Mutating an antibody Fv against a Marivirga lumbricoides ATPase

The starting design is an antibody Fv that sits against the helices and loops of an ATPase from Marivirga lumbricoides, possibly a single domain of that protein.

Target sequence: MVAIEQINYIKSPSSKIYKTLTTQEGLSNIWTPKLKVKPEIGFVNEFDFDEGYLTKMKVQELRGNKWVLWECIDSDPEWVETKVSFELSENENVTTIVLKHFDWKEMTGFYRWCNYNWAMFLWRLKKYCEK

Starting design: VH: QVQLQQSGAELMKPGASVKISCKATGYTYKYLYIEWVKQRPGHGLEWIGEIIIEEGETHYNEKFKGKATFTADKSSNTAYMQLSSLTSEDSAVYYCARLSSSWFAPLAYWGQGTSVTVSS VL: DIKMTQSPSSMYASLGERVTITCKASQDIDSFLNWFQQKPGKSPKTLIYRTAHLADGVPSRFSGSGSGQDYSLTISSLEYEDMGIYYCLQDLSKPRTFGSGTKLEIK

Structure prediction before any mutation:
Amino acid sequence: MVAIEQINYIKSPSSKIYKTLTTQEGLSNIWTPKLKVKPEIGFVNEFDFDEGYLTKMKVQELRGNKWVLWECIDSDPEWVETKVSFELSENENVTTIVLKHFDWKEMTGFYRWCNYNWAMFLWRLKKYCEK
Amino acid sequence: QVQLQQSGAELMKPGASVKISCKATGYTYKYLYIEWVKQRPGHGLEWIGEIIIEEGETHYNEKFKGKATFTADKSSNTAYMQLSSLTSEDSAVYYCARLSSSWFAPLAYWGQGTSVTVSS
Amino acid sequence: DIKMTQSPSSMYASLGERVTITCKASQDIDSFLNWFQQKPGKSPKTLIYRTAHLADGVPSRFSGSGSGQDYSLTISSLEYEDMGIYYCLQDLSKPRTFGSGTKLEIK
Repeated sequence: MVAIEQINYIKSPSSKIYKTLTTQEGLSNIWTPKLKVKPEIGFVNEFDFDEGYLTKMKVQELRGNKWVLWECIDSDPEWVETKVSFELSENENVTTIVLKHFDWKEMTGFYRWCNYNWAMFLWRLKKYCEK
Repeated sequence: QVQLQQSGAELMKPGASVKISCKATGYTYKYLYIEWVKQRPGHGLEWIGEIIIEEGETHYNEKFKGKATFTADKSSNTAYMQLSSLTSEDSAVYYCARLSSSWFAPLAYWGQGTSVTVSS
Repeated sequence: DIKMTQSPSSMYASLGERVTITCKASQDIDSFLNWFQQKPGKSPKTLIYRTAHLADGVPSRFSGSGSGQDYSLTISSLEYEDMGIYYCLQDLSKPRTFGSGTKLEIK
């Protein structure tokens, strides 16, 4: 089992970042505009990336302004049963975000491609939240 | 449904420039790569490069740097490729395409092609 | 640049035959290998992505396999509509590079 792990430093309150990561308005501005998202434990978030199927991420854990955990229940076969977490830690005017995408079976080419895309995701999150 | 609609055929003189358009409709993912491909009879397919319409980020095949220039108009979801200093070797069918996604490997979509003919 | 060596360059086959087309990359492309079909006068159409995944609407008689540098496309039972030119494409690194193509004709 392997994990993608990334860190970023965002000049924005953790509340804005958490809202962006947990709402339709937020995620539609930084990820994909066609989605169904609710900040409710057990809710299955749905994301459309124009693949002919939906990526479905079950909300496993939420701690307001601090922690989000999703489990992939349907998507590309390499994503199924993996988990994505966002950990937020605000200090003064900067929030540290640690992203993990873990429980991958192996480090494939697709794993490495997703590692790049998660960095771009965090960059877009940073740009959105700092404006 | 994702659709890519290209501008019409162009008859050009050597040394001129031409600008080909590719309008994307029906797509959901806003960080869509638009890729450009050249096809000449007997030479197969050559990848020219790509642009992300939303961000303007470009990547060129080194072979086509100085020949091709990519731009985009976010408001119309249209990508452009300008070919400069045209020669007979630029006579080809040019495709815009979405060959892969920025996250997953989605269904590829190809434009209908734009024929460029360079003659004296 | 990653060179893609595709073979054969052309072939004739009978209806119902099993057809195999190969691509060899000049280096490990980590299964980032796609297959396209182009019929006369038409744009290319994706058949297979990431080595073995069938694109939506592609008949199950098409399959892909391979790893590392060596990849293949198989048509289990050739049908008349399968005539055309087949291209492989590596999309691990830029520039993306195509194989030279395989023209498939039915005798």

The structures here are computed rather than measured, so every effect on binding is a prediction. Residues are numbered sequentially along each chain, without an antibody numbering scheme.

Heavy-chain W103 and F104, in CDR-H3, lie against a largely aromatic patch that includes target W31, F49, W79, F110 and W118. CDR-H1 rests beside target D50, and CDR-H2 reaches target R124. The light-chain loops meet target D76, E78 and the helix around G109. Each step mutates the parent sequence, meaning the best design so far.

1. In CDR-H1, heavy-chain Y29 rests against target W31, T32 and F49, and its backbone hydrogen-bonds to D50. In CDR-H3, the backbone of heavy-chain S102 bonds to target N117. What does Y29R/S102G do? Predicted binding is weaker, and the variant cannot be placed reliably. Lost aromatic packing or a floppier loop could be responsible.

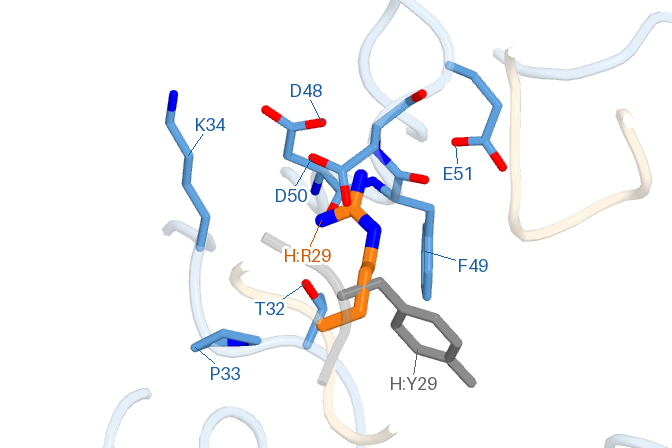
Heavy-chain Y29R is overlaid on the parent pose near target T32, F49 and D50, with the old side chain gray, the new one orange and target residues blue. These views use one predicted model apiece and draw its polar contacts as dashes; a bond that most other predictions lack is treated as absent in the text.

2. Heavy-chain Y109, in CDR-H3, only grazes target D50. What if the same arginine is tried beside target W31 and F49 as heavy-chain Y29R/Y109F? The pair is predicted to diminish binding. No dependable pose emerges, and although suspicion falls on the shared Y29R, it is not tested alone.

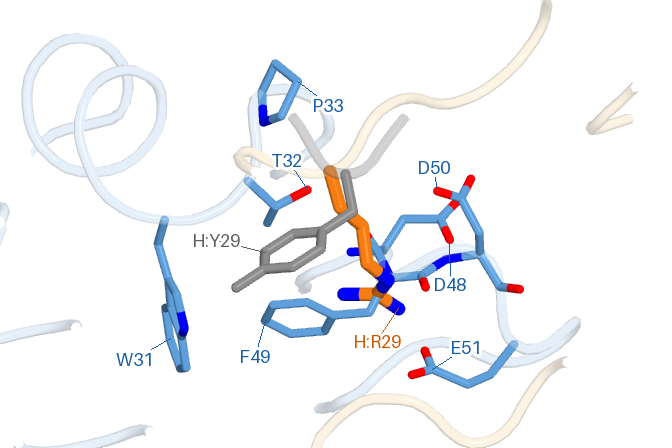
Heavy-chain Y29R is overlaid on the parent pose beside target W31, T32 and F49.

3. Light-chain D30, in CDR-L1, forms a salt bridge with target R112. How does D30N, similar in shape but neutral, fare? It gives weaker predicted binding. Its contacts are uncertain, but asparagine plausibly gives up the charge attraction while offering little in return.

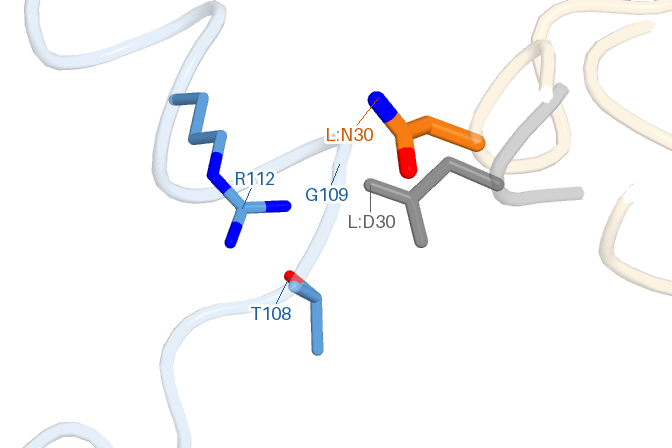
Light-chain D30N is shown with target T108, G109 and R112.

4. Heavy-chain Y31 lies against target R124, while its CDR-H1 neighbor Y29 covers target W31, T32 and F49. What follows from Y29R/Y31F? Binding is predicted to weaken. With no trustworthy pose, the effect of removing the Y31 hydroxyl cannot be separated from that of the arginine.

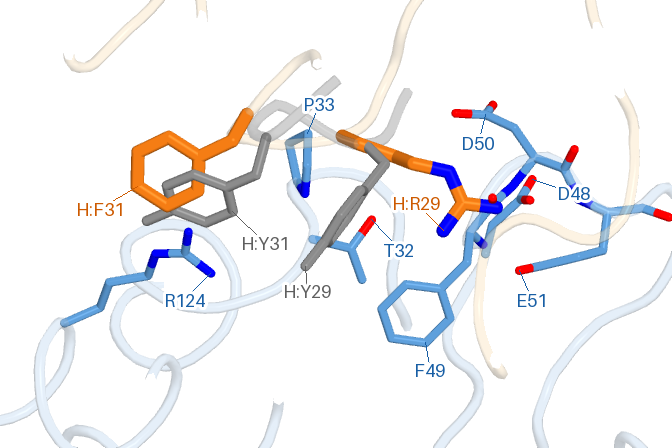
Heavy-chain Y29R/Y31F is overlaid on the parent pose near target F49, D50 and R124.

5. Light-chain F32, in CDR-L1, touches target G109 and W113, and heavy-chain Y31 leans on target R124. What happens when heavy-chain Y31L and light-chain F32P replace both rings? Predicted binding falls, so the starting design remains the parent sequence. The new interface is unresolved. Either ring may be missed, or proline may distort its loop.

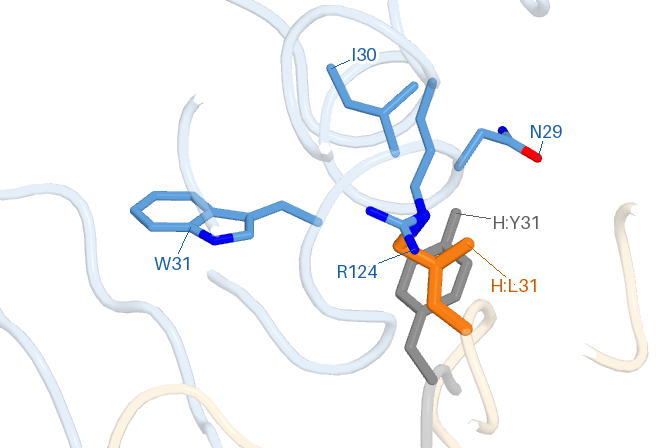
Heavy-chain Y31L appears with target N29, I30, W31 and R124.

6. Heavy-chain Y33, in CDR-H1, just brushes target Y116. Suppose heavy-chain Y33F joins light-chain F32M, at the position facing target G109 and W113. Which way does binding move? The pair is predicted to boost it and enters the parent sequence. Heavy-chain F33 skims target W113 and Y116, while light-chain M32 rests on target G109. Heavy-chain S102 and A105 gain hydrogen bonds to target E51, and heavy-chain K30 loses one to target N29. Flexible methionine may let the loops settle differently, but neither mutation can claim the gain alone.

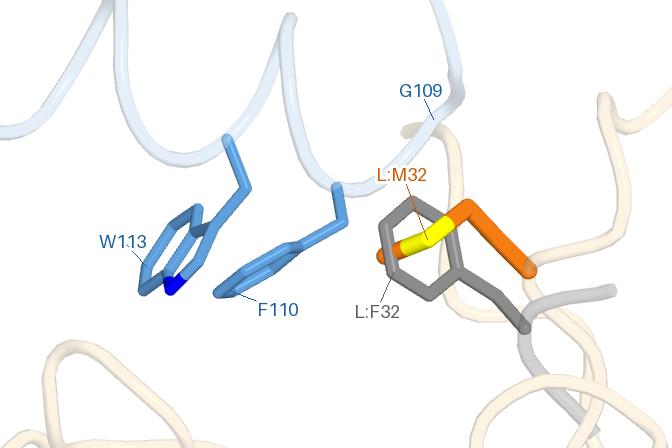
Light-chain F32M is shown beside target G109, F110 and W113.

7. Light-chain D30 now touches target T108 and G109, hydrogen-bonds to the G109 backbone and pairs with R112. What comes of D30L? Predicted binding is stronger, and the leucine is carried forward. It lies against all three target residues, with a backbone-to-backbone bond to G109. Heavy-chain F33 and S101 engage target W113, and the heavy-chain K30 bond returns, while the two new bonds to target E51 disappear. Nonpolar packing, which asparagine supplies poorly, seems to more than repay the lost salt bridge.

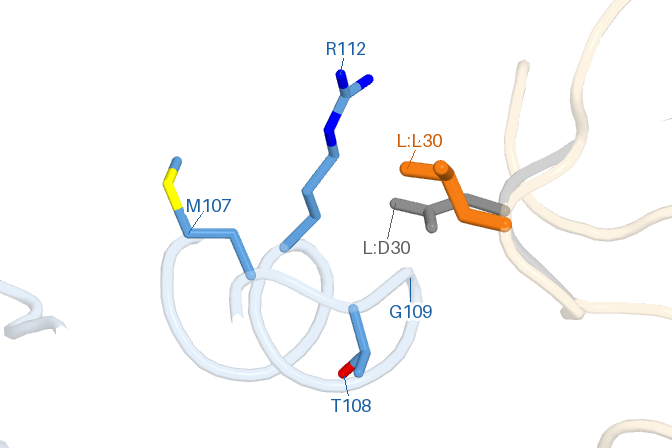
Light-chain D30L is drawn with target T108, G109 and R112.

8. Heavy-chain W103 nestles among target W31, F49, W79, N117 and W118. How does the smaller ring of W103F compare? It is predicted to diminish binding. Phenylalanine picks up target C114 but loses F49, and nearby contacts go too, including the bond from heavy-chain S102 to target N117. The larger indole probably fills this pocket better.

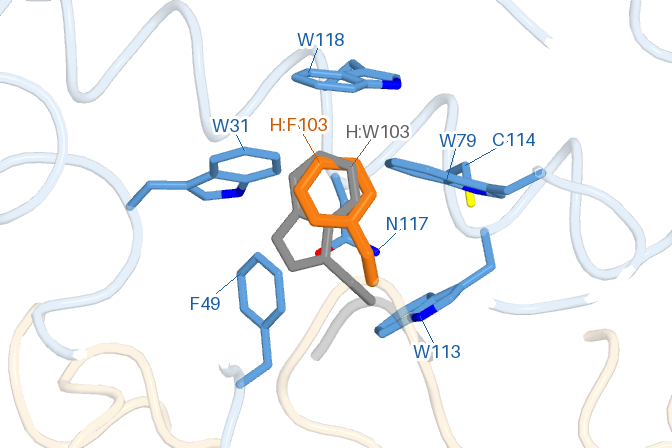
Heavy-chain W103F sits among target W31, F49, W79, C114 and W118.

9. Heavy-chain E55, in CDR-H2, makes a salt bridge with target R124. What if E55D/W103F shrinks both it and the tryptophan in the aromatic pocket? Predicted binding is much weaker. Heavy-chain D55 scarcely reaches target R124, and F103 again misses target F49. Loosening two separate sites may compound the cost.

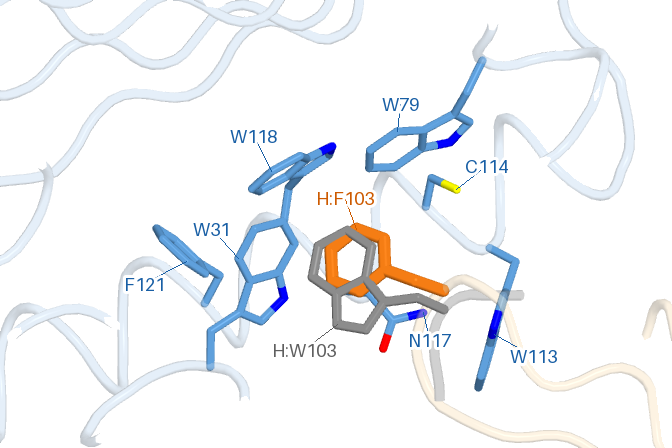
Heavy-chain W103F is shown with target W31, W79, N117 and W118.

10. And what of heavy-chain E55D alone, which shortens the partner of target R124 by one carbon? Predicted binding is weaker. The salt bridge survives, heavy-chain W103 adds a contact with target C114, and heavy-chain S101 loses its bond to target W113. These small shifts do not clearly explain the result.

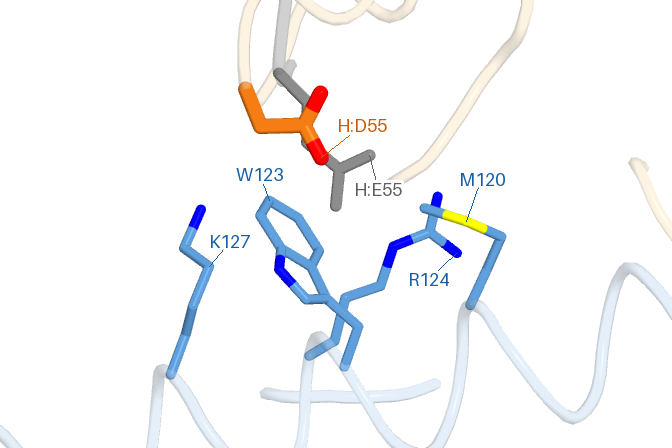
Heavy-chain E55D appears near target M120, W123 and R124.

11. Light-chain L30 covers target T108, G109 and R112, and light-chain M32 also meets G109. Where does L30D/M32Y lead? It is predicted to diminish binding sharply. Aspartate restores the salt bridge, and tyrosine hydrogen-bonds to the backbone of target G109 and F110, yet heavy-chain F33 and S101 lose their hold on target W113. The added polar contacts apparently fail to make up for the lost packing.

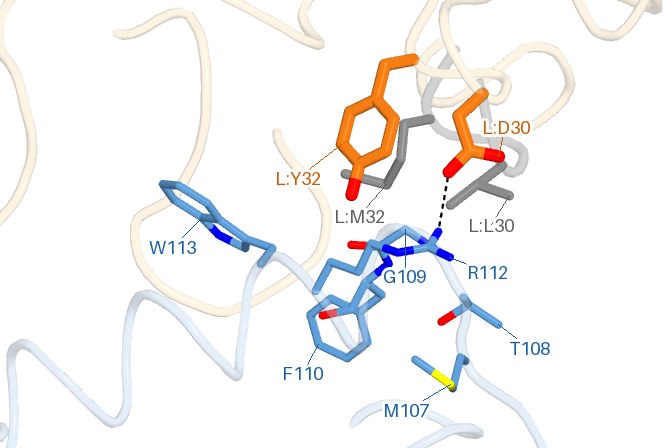
Light-chain L30D/M32Y is drawn beside target G109, F110, R112 and W113.

12. Heavy-chain L107, in CDR-H3, has no lasting target contact, whereas W103 occupies the aromatic pocket. What does W103F/L107R bring? Much weaker predicted binding follows. The arginine reaches target E51, but F103 lacks the target F49 contact, and heavy-chain F104 leaves target D76. Since W103F alone costs less, the arginine probably adds a penalty here despite its acidic neighbor.

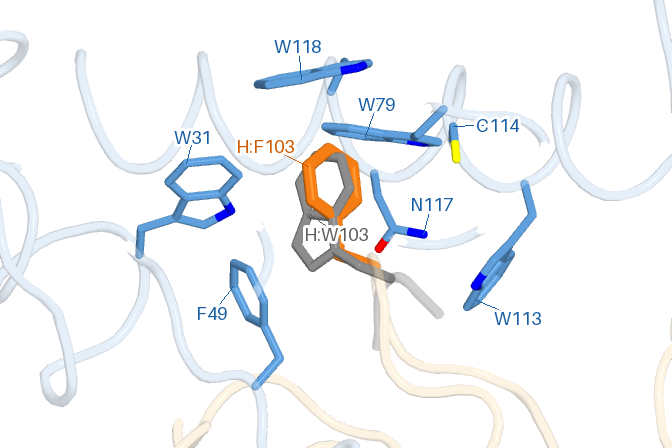
Heavy-chain W103F is seen with target W31, F49, W79 and W118.

13. Heavy-chain E57, in CDR-H2, makes no consistent target contact, while nearby E55 pairs with target R124. How does E55D/E57I turn out? Predicted binding is stronger, and both mutations join the parent sequence. Both new side chains press on target W123, and D55 keeps the salt bridge. The backbone of heavy-chain S102 through F104 bonds to target E51, though S101 loses its bond to target W113. Because E55D alone is unfavorable, isoleucine on that tryptophan likely drives the gain, perhaps in cooperation with the aspartate.

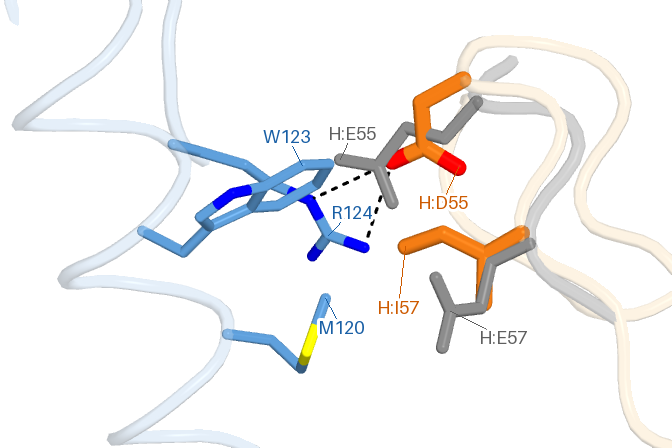
Heavy-chain E55D/E57I is shown near target M120, W123 and R124.

14. Heavy-chain W103 still contacts target W31, F49, W79, N117 and W118, and now bonds to E51 through its backbone. What happens with the small, polar side chain of W103N? Predicted binding drops steeply. Asparagine finds no stable contact, and the antibody shifts. New contacts form with target Y116, W113 and E51, but heavy-chain S102 loses its backbone bonds and F104 leaves target F49. The tryptophan appears to anchor the pose.

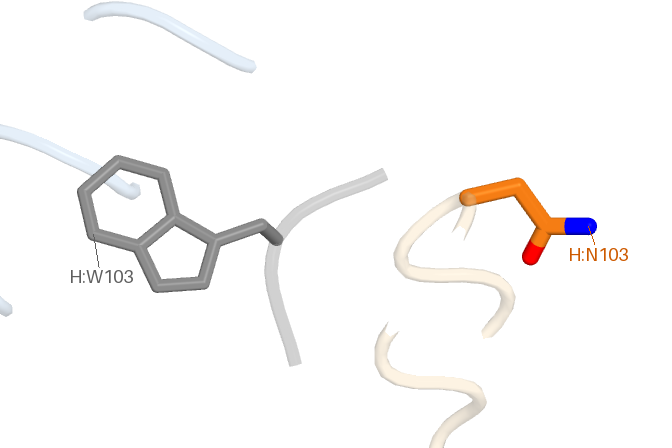
Heavy-chain W103N is shown with the parent overlaid on the variant's pose and no target residues drawn.

The best design comes from step 13, with far stronger predicted binding than the start. It carries heavy-chain Y33F/E55D/E57I and light-chain D30L/F32M.

Final design: VH: QVQLQQSGAELMKPGASVKISCKATGYTYKYLFIEWVKQRPGHGLEWIGEIIIEDGITHYNEKFKGKATFTADKSSNTAYMQLSSLTSEDSAVYYCARLSSSWFAPLAYWGQGTSVTVSS VL: DIKMTQSPSSMYASLGERVTITCKASQDILSMLNWFQQKPGKSPKTLIYRTAHLADGVPSRFSGSGSGQDYSLTISSLEYEDMGIYYCLQDLSKPRTFGSGTKLEIK

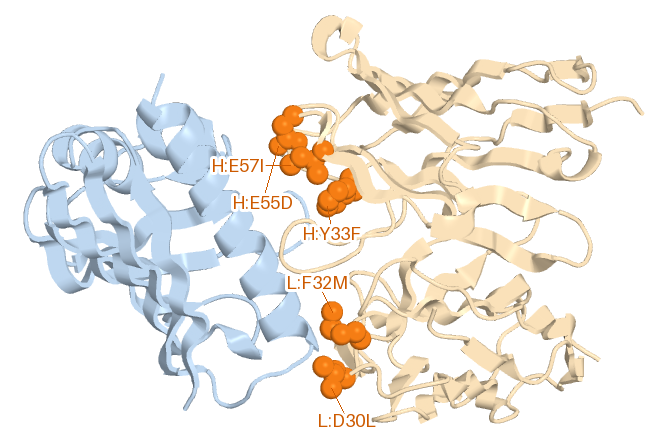
The final complex shows the target in pale blue and the antibody in pale orange, with side chains that differ from the start as orange spheres.

What, then, does this target want? The predictions favor an aromatic center, with tryptophan at heavy-chain 103, supported by F104 and Y29, and a CDR-H3 backbone that bonds to target E51. At the edges they favor nonpolar side chains: light-chain L30 against target G109 and R112, light-chain M32 together with heavy-chain F33 along the same helix, and heavy-chain I57 on target W123. The favored design also keeps an acid at heavy-chain 55 for target R124, and the unmutated light-chain R50 for target D76 and E78.

The predictions disfavor shrinking heavy-chain W103, shortening heavy-chain E55 without I57, and putting asparagine at light-chain 30. Heavy-chain Y29R, L107R and replacements of Y31, along with proline or tyrosine at light-chain 32, also look unfavorable, though each is tested only beside another mutation.